# Editing a nanobody against a Tetrahymena GNAT acetyltransferase

Target, a GNAT family acetyltransferase from Tetrahymena thermophila: MQLLKSNTIKIKTYYSHKLKTEMVAIYNPGNMEDEDILVIYDQVELLQNQVPCYHFYIVCKQDMNIAGHISLRTKTSYEEEYLWGNMGYTVNPKYQGRRYAYKASKLVIGFARKCKMNQIYMTVDPTNIASIKTILNLGGYYLETIEVPKDSSLYQVEQCDISCRYCVYI

Starting nanobody (VHH), the first template: QVQLQESGGGLVQAGGSLRLSCAASGTLFSRYLLGWYRQAPGKERELVAGITASENTIYADSVKSRFTISRDNAKNTVYLQMNSLKPEDTAVYYCAAIRIRPGLLEYWGQGTQVTVSS

Folding the sequences together gives this model.
């Protein structure tokens, strides 16, 4: 992956009642793969507070169908991104139980290193044992349990009052 | 709401070529994963080719180097150029548009028949 200066975008962040403009490099991840899956780059979008979020499809190589989705946010400094963490995934039920979340996460961590990231935060409902096992298998460790604000997007999507934060050094 | 219409199918001799087109209406096409799928009688629908919003492509192994997917966002159209056709390529071909956000949405065309004779 090569950093292209023409792909640099401006983002705006709010800081103590001031709008701050900063330059953020946008990388092209290309396609990634292991022996069982492809992780194909779809697009990058700017989330609330202008945080880049890269979106990828997970493709099963055996049948070449879309097996799921994985995303990478490059910052968690703001409330919504702090609640969501850096990396999140969904694996369609037909493809669950094949370690695709783990395999895709390892590939995306490789891309995250190219983005100059040193660690990946992940958040999970404490009852989601499968995802916690995936995080631990990635070398993640528990940081804290937080209350999820009822008016947050995380609450609206996950319908949970608490979330556990983990960190994976990369 | 996305509506998809395939065209360009038909009967062709083995070794020949066809170009499928799929026109979309009702929304911005540029943010969708676009794909061509096919289904032969008695078989499951399979992905033939896909192209992401950033124009990354994927192909089934059986069609690599023979088929090319492309998109023209200005015309809201996705294409499948099929060269060196084999009888095994005989199927109904479906256009699909997939979007991840705000939730996973899938839209499908009604299909176009491709028949390759020996």
């Amino acid at each position: 992956m090569q950093l292209l200066k023409s792909n640099t975008i401006k983002i705006k962040t709010y800081y103590s009642h001031k709008l701050k403009t900063e330059m953020v490099a946008i990388y092209n991840p290309g396609n990634m793969e292991d022996e069982d899956i492809l992780v194909i780059y779809d697009q990058v979008e700017l989330l609330q507070n202008q945080v880049p979020c890269y979106h990828f499809y997970i493709v099963c190589k055996q049948d070449m169908n879309i097996a799921g989705h994985i995303s990478l946010r490059t910052k968690t400094s703001y409330e919504e991104e702090y609640l969501w963490g850096n990396m999140g995934y969904t694996v369609n039920p037909k493809y669950q139980g094949r370690r695709y979340a783990y395999k895709a996460s390892k590939l995306v961590i490789g891309f995250a290193r190219k983005c100059k990231m040193n660690q990946i935060y992940m958040t999970v409902d404490p009852t989601n044992i499968a995802s916690i096992k995936t995080i631990l298998n990635l070398g993640g460790y528990y940081l804290e349990t937080i209350e999820v604000p009822k008016d947050s997007s995380l609450y609206q999507v996950e319908q949970c009052d608490i979330s556990c934060r983990y960190c994976v050094y990369i | 709401q996305v509506q998809l219409q395939e065209s360009g199918g038909g009967l062709v001799q083995a070794g020949g070529s066809l170009r499928l087109s799929c026109a979309a209406s009702g929304t911005l096409f540029s943010r969708y994963l676009l794909g061509w799928y096919r289904q032969a009688p008695g078989k499951e629908r399979e992905l033939v080719a896909g192209i992401t919003a950033s124009e990354n492509t994927i192909y089934a192994d059986s069609v690599k180097s023979r088929f090319t997917i492309s998109r023209d966002n200005a015309k809201n159209t996705v294409y499948l150029q099929m060269n060196s056709l084999k009888p095994e390529d005989t199927a109904v071909y479906y256009c699909a548009a997939i979007r991840i956000r705000p939730g996973l949405l899938e839209y499908w065309g009604q299909g176009t028949q491709v028949t390759v004779s020996s």

The site centered on the target's strand residues I40, Y41, D42, Q43 and E45, together with nearby N31, H55, Y57 and H69 and loop residues M64 and I66. Numbering runs sequentially along each chain, without an antibody scheme. All structures and binding outcomes here were computed, not measured. Each mutant was made from, and compared with, the template, meaning the best design so far.

## 1. N56H, I58V and R99M

Together, N56H, I58V and R99M gave a much poorer predicted binder, with no reliable pose. In CDR2, N56 had touched target N31 and hydrogen-bonded to the target's Y41 backbone, while I58 lay against target I40. In CDR3, R99 had only grazed target Y57. Disturbing CDR2 was a plausible cause, but no edit was isolated.

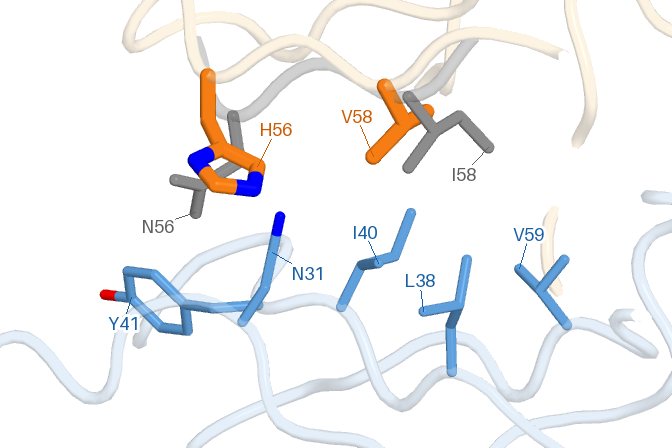
N56H and I58V overlaid on the earlier pose near target N31, I40 and Y41, with old side chains gray, new ones orange and target residues blue. Here and below, any dashes link polar atoms that lie close in one sampled model; a bond that most other predictions lack is treated as absent in the text.

## 2. L33V, T52I and I100R

The calculation strongly disfavored combining L33V, T52I and I100R. L33 in CDR1 had rested on target Y57 and I66, T52 in CDR2 had hydrogen-bonded to the target's Y41 backbone, and I100 in CDR3 had leaned on target Y57 and H69. The mutant could not be placed with confidence, leaving the responsible edit unclear.

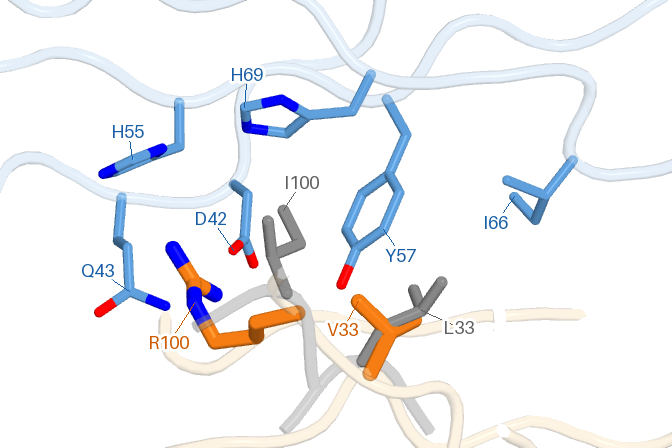
I100R and L33V overlaid on the earlier pose near target H55, Y57, I66 and H69.

## 3. T52I

T52I alone made a much poorer predicted binder, again without a dependable pose. Threonine had fitted against target Y41 and D42 while bonding to the strand's backbone. Isoleucine is larger and lacks the hydroxyl, so it probably left a backbone group without its partner. This edit could have sufficed to spoil mutant 2.

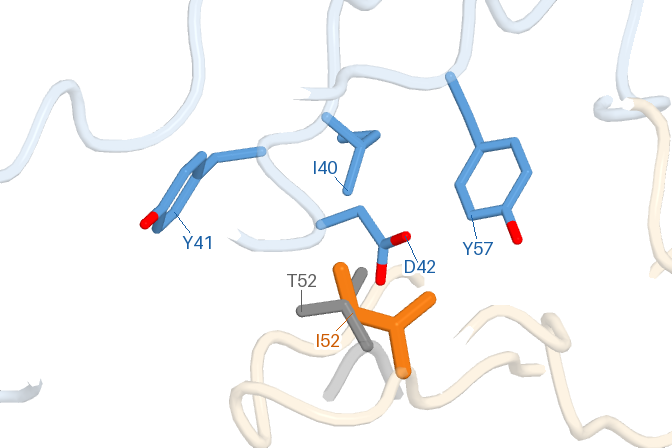
T52I beside target I40, Y41 and D42.

## 4. S54Y

S54Y was disfavored by the calculation. In CDR2, S54 had nestled against target Y41 and hydrogen-bonded to the target's D42 backbone through both its main chain and its side chain. No convincing pose emerged with tyrosine, whose ring may have been too bulky for so close an approach.

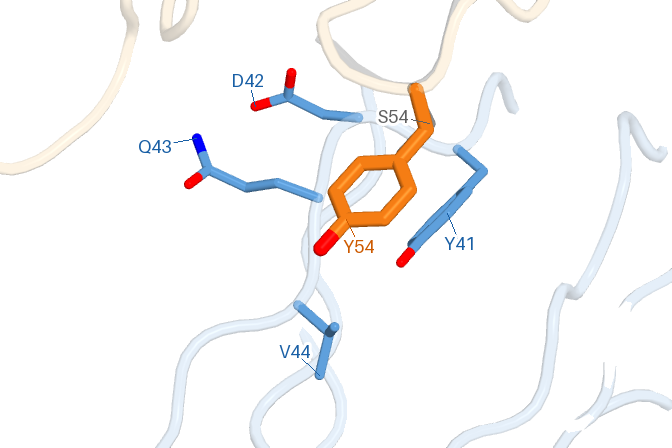
S54Y beside target Y41, D42 and Q43.

## 5. I98V

I98V left predicted binding about the same and was not kept. In CDR3, I98 had brushed target Y57 and I66, whereas valine brushed only Y57. The missing methyl group apparently contributed little.

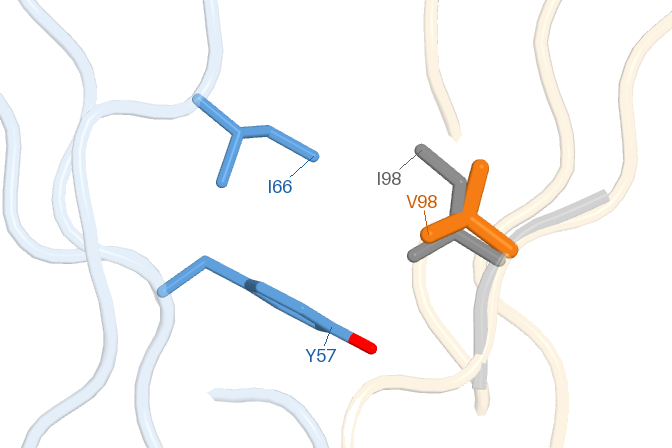
I98V near target Y57 and I66.

## 6. S54N, I58V and R101N

The mutant carrying S54N, I58V and R101N was a far poorer predicted binder, and its placement was uncertain. The edits enlarged the residue against target Y41 and D42, shortened the one against target I40, and removed the CDR3 charge that had formed a salt bridge with target E45. Their effects could not be separated.

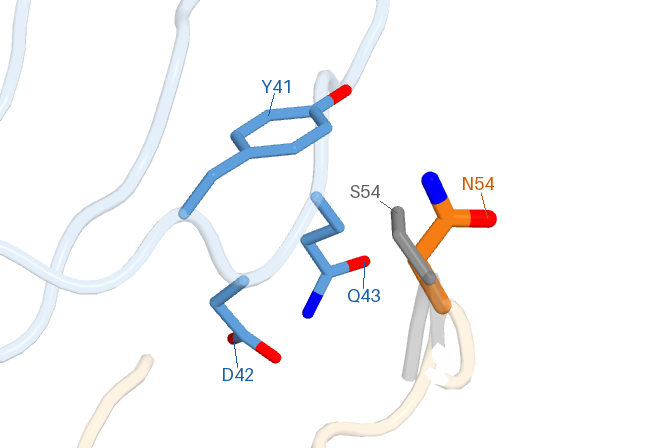
S54N beside target Y41, D42 and Q43.

## 7. T52S, A53T and S54N

Changing CDR2 with T52S, A53T and S54N was heavily disfavored by the calculation, and no trustworthy pose remained. The original residues had followed the target strand from Y41 to Q43, with the A53 backbone bonding to target D42. All the replacements could form hydrogen bonds, so shape probably mattered as well as polarity. S54N was shared with mutant 6 but never tested alone.

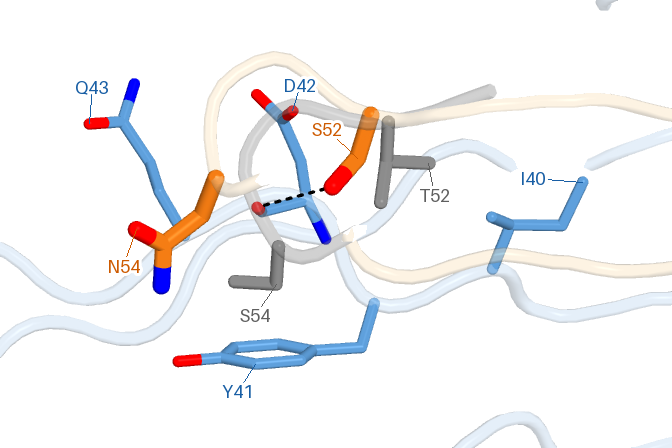
S54N and T52S along target I40 to Q43.

## 8. R101D

R101D produced a much better predicted binder and became the template. The arginine's salt bridge to target E45 disappeared, and aspartate made no persistent target contact. Elsewhere, binder S54 gained a hydrogen bond to the target's Y41 backbone. These contacts did not readily explain so large a gain, but the original salt bridge was evidently dispensable.

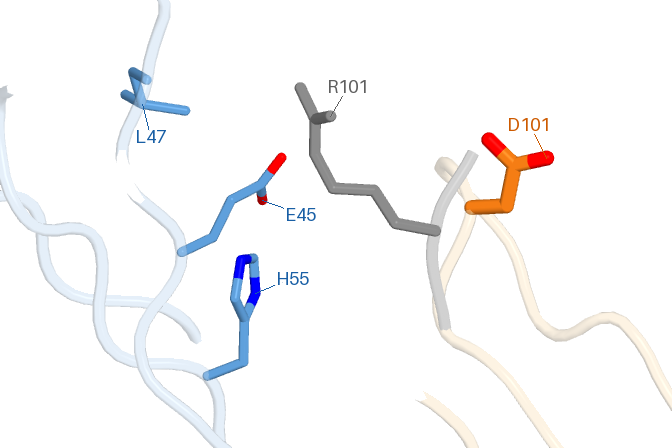
R101D near target E45, L47 and H55.

## 9. R99H

With R99H, the design became a poorer predicted binder. Both arginine and histidine merely skimmed target Y57, though binder S54 lost its new bond to the target's Y41 backbone. The local contacts offered no clear explanation, and the effect may have been indirect.

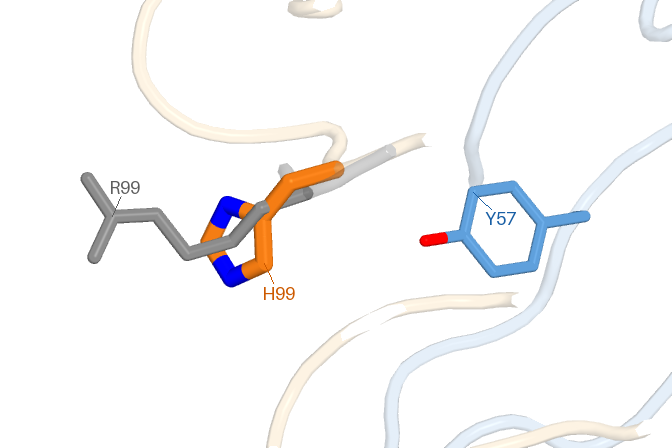
R99H near target Y57.

## 10. I100R, D101G and G103V

The calculation favored I100R, D101G and G103V together, and this mutant became the template. Like isoleucine, R100 lay against target Y57 and H69. It also formed salt bridges with target D42 and E45, hydrogen-bonded to target Q43 and H55, packed against H55, and bonded to Y57 through its backbone. Arginine's long stem and charged tip suit such an aromatic patch bordered by acids.

G101 only grazed target H69, and position 103 had no lasting target contact before or after. Binder T57 gained a backbone bond to target N31, while the R31 backbone bond to target Q43 and the S54 bond to the target's Y41 backbone were absent. R100 seemed the likeliest contributor, although it was not isolated.

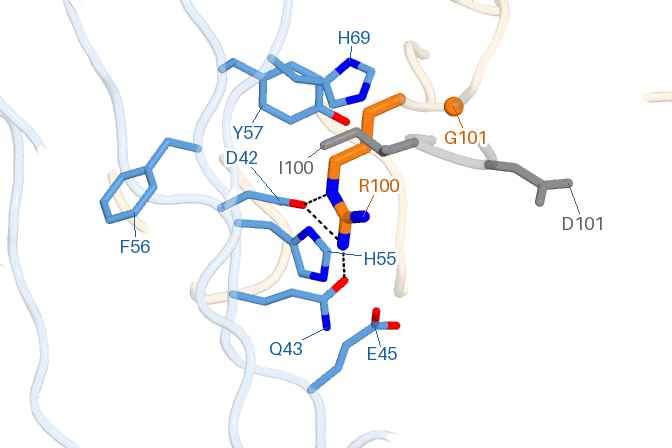
I100R and D101G near target D42, Q43, E45, H55, Y57 and H69.

## 11. L33V, R99H and L104T

L33V, R99H and L104T yielded a much poorer predicted binder with no credible pose. L33 had covered target Y57 and I66, L104 in CDR3 had also met I66, and R99 had lightly touched target D42, Q43, E45 and Y57. Shortening both leucines may have weakened the hydrophobic contact, and R99H had already been disfavored on the previous template.

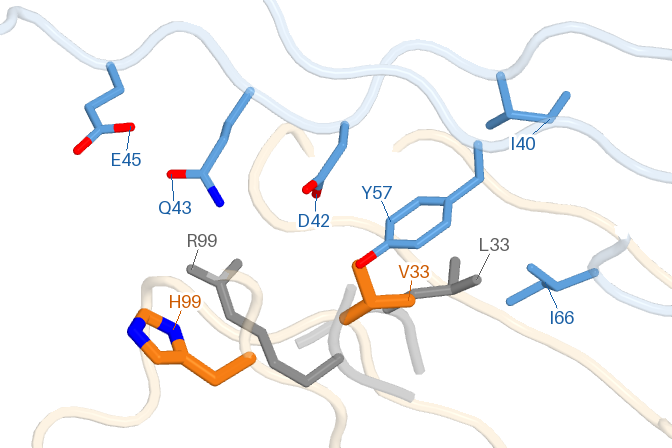
L33V and R99H near target D42, Q43, E45, Y57 and I66.

## 12. L104T

On its own, L104T was neither favored nor disfavored by the calculation, and the template stayed. Leucine's packing against target I66 gave way to a hydrogen bond from threonine to target N92, apparently an even trade. This pointed toward L33V, R99H or the combination as the problem in mutant 11.

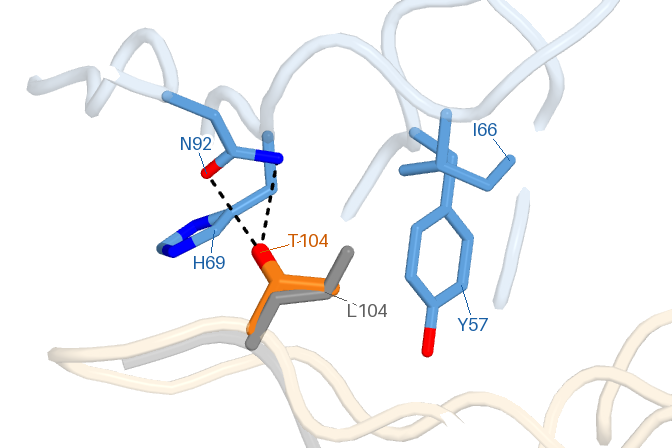
L104T near target I66 and N92.

## 13. G101I

G101I was a poorer predicted binder than the template. Where glycine had scarcely reached target H69, isoleucine packed against target H55. However, binder R100 lost its salt bridge to target D42 and its hydrogen bond to target Q43. Binder R31 also exchanged a salt bridge with target E45 for hydrogen bonds to Q43. The branched side chain may have crowded R100, costing more than the new packing supplied.

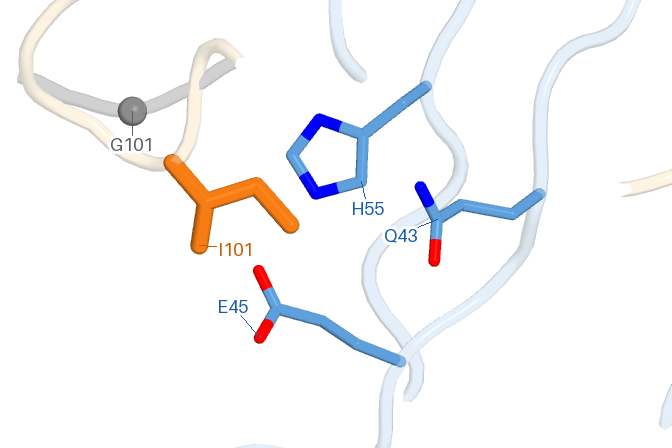
G101I near target Q43, E45 and H55, with the old binder overlaid on the new pose.

## 14. T52I

Repeated on the current template, T52I was strongly disfavored by the calculation. T52 had packed along target I40, Y41 and D42 and hydrogen-bonded to the backbone of the last two. Isoleucine again left the pose unresolved, suggesting that the remodeled CDR3 could not make up for losing this anchor.

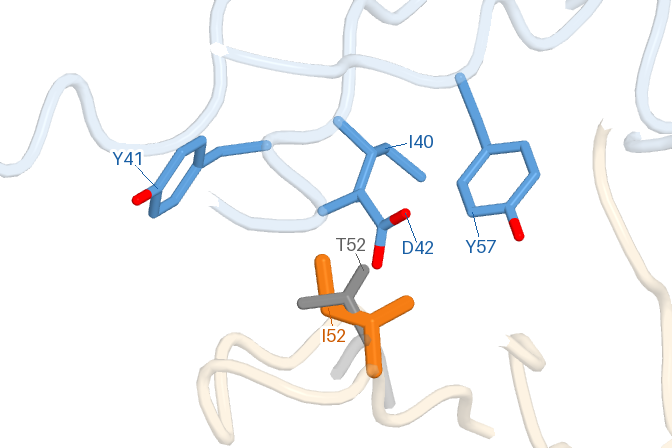
T52I beside target I40, Y41, D42 and Y57.

## 15. S54A

S54A made no appreciable difference to predicted binding and was not carried forward. Alanine lost the hydroxyl's bond to the target's D42 backbone, but kept the main-chain bond and the packing against target Y41. Binder A53 gained a main-chain bond to the D42 backbone. Set beside the tyrosine result, this suggested that small size mattered more than the hydroxyl.

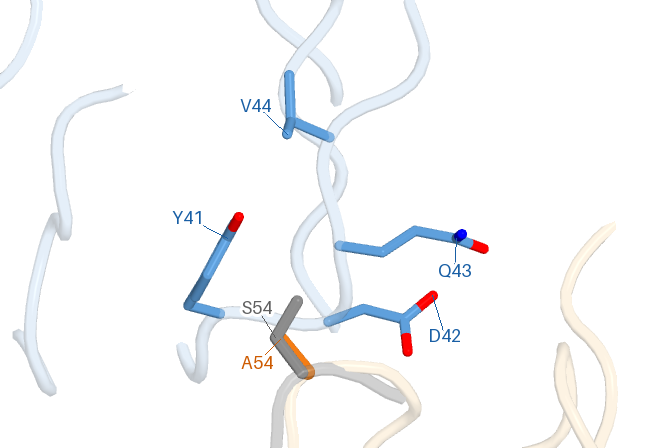
S54A beside target Y41, D42 and Q43.

## The best design

Mutant 10 was best overall, a much better predicted binder than the start, with a confidently modelled interface. Its net edits were I100R, R101G and G103V.

Final sequence: QVQLQESGGGLVQAGGSLRLSCAASGTLFSRYLLGWYRQAPGKERELVAGITASENTIYADSVKSRFTISRDNAKNTVYLQMNSLKPEDTAVYYCAAIRRGPVLLEYWGQGTQVTVSS

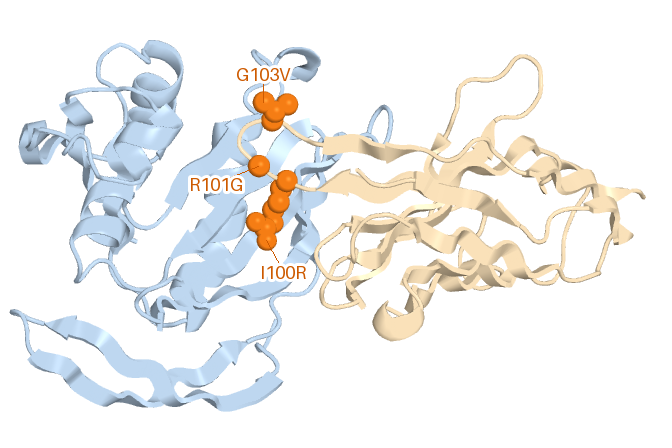
The final complex, with the target pale blue, the binder pale orange and side chains that differ from the start as orange spheres.

## What the predictions favor

The predictions favor a CDR2 that fits closely along target I40 to Q43 and hydrogen-bonds to that strand's backbone. In the binder, this means threonine at 52 and a small residue, serine or alanine, at 54. A53, N56 and I58 complete the surface, although they were only changed in combinations.

In CDR3, the favored arrangement has arginine at 100, lying over target H55, Y57 and H69 and reaching D42 and E45, with glycine beside it at 101. Binder R31 also pairs with target E45. Hydrophobic L33 covers target Y57 and I66, and framework L47 meets target M64. Positions 98 and 104 appear more forgiving, tolerating valine and threonine respectively.

The calculations argue against isoleucine at 52, tyrosine at 54, histidine at 99 and isoleucine next to R100 at 101. L33V, I58V and S54N deserve caution, since they appeared only in strongly disfavored combinations.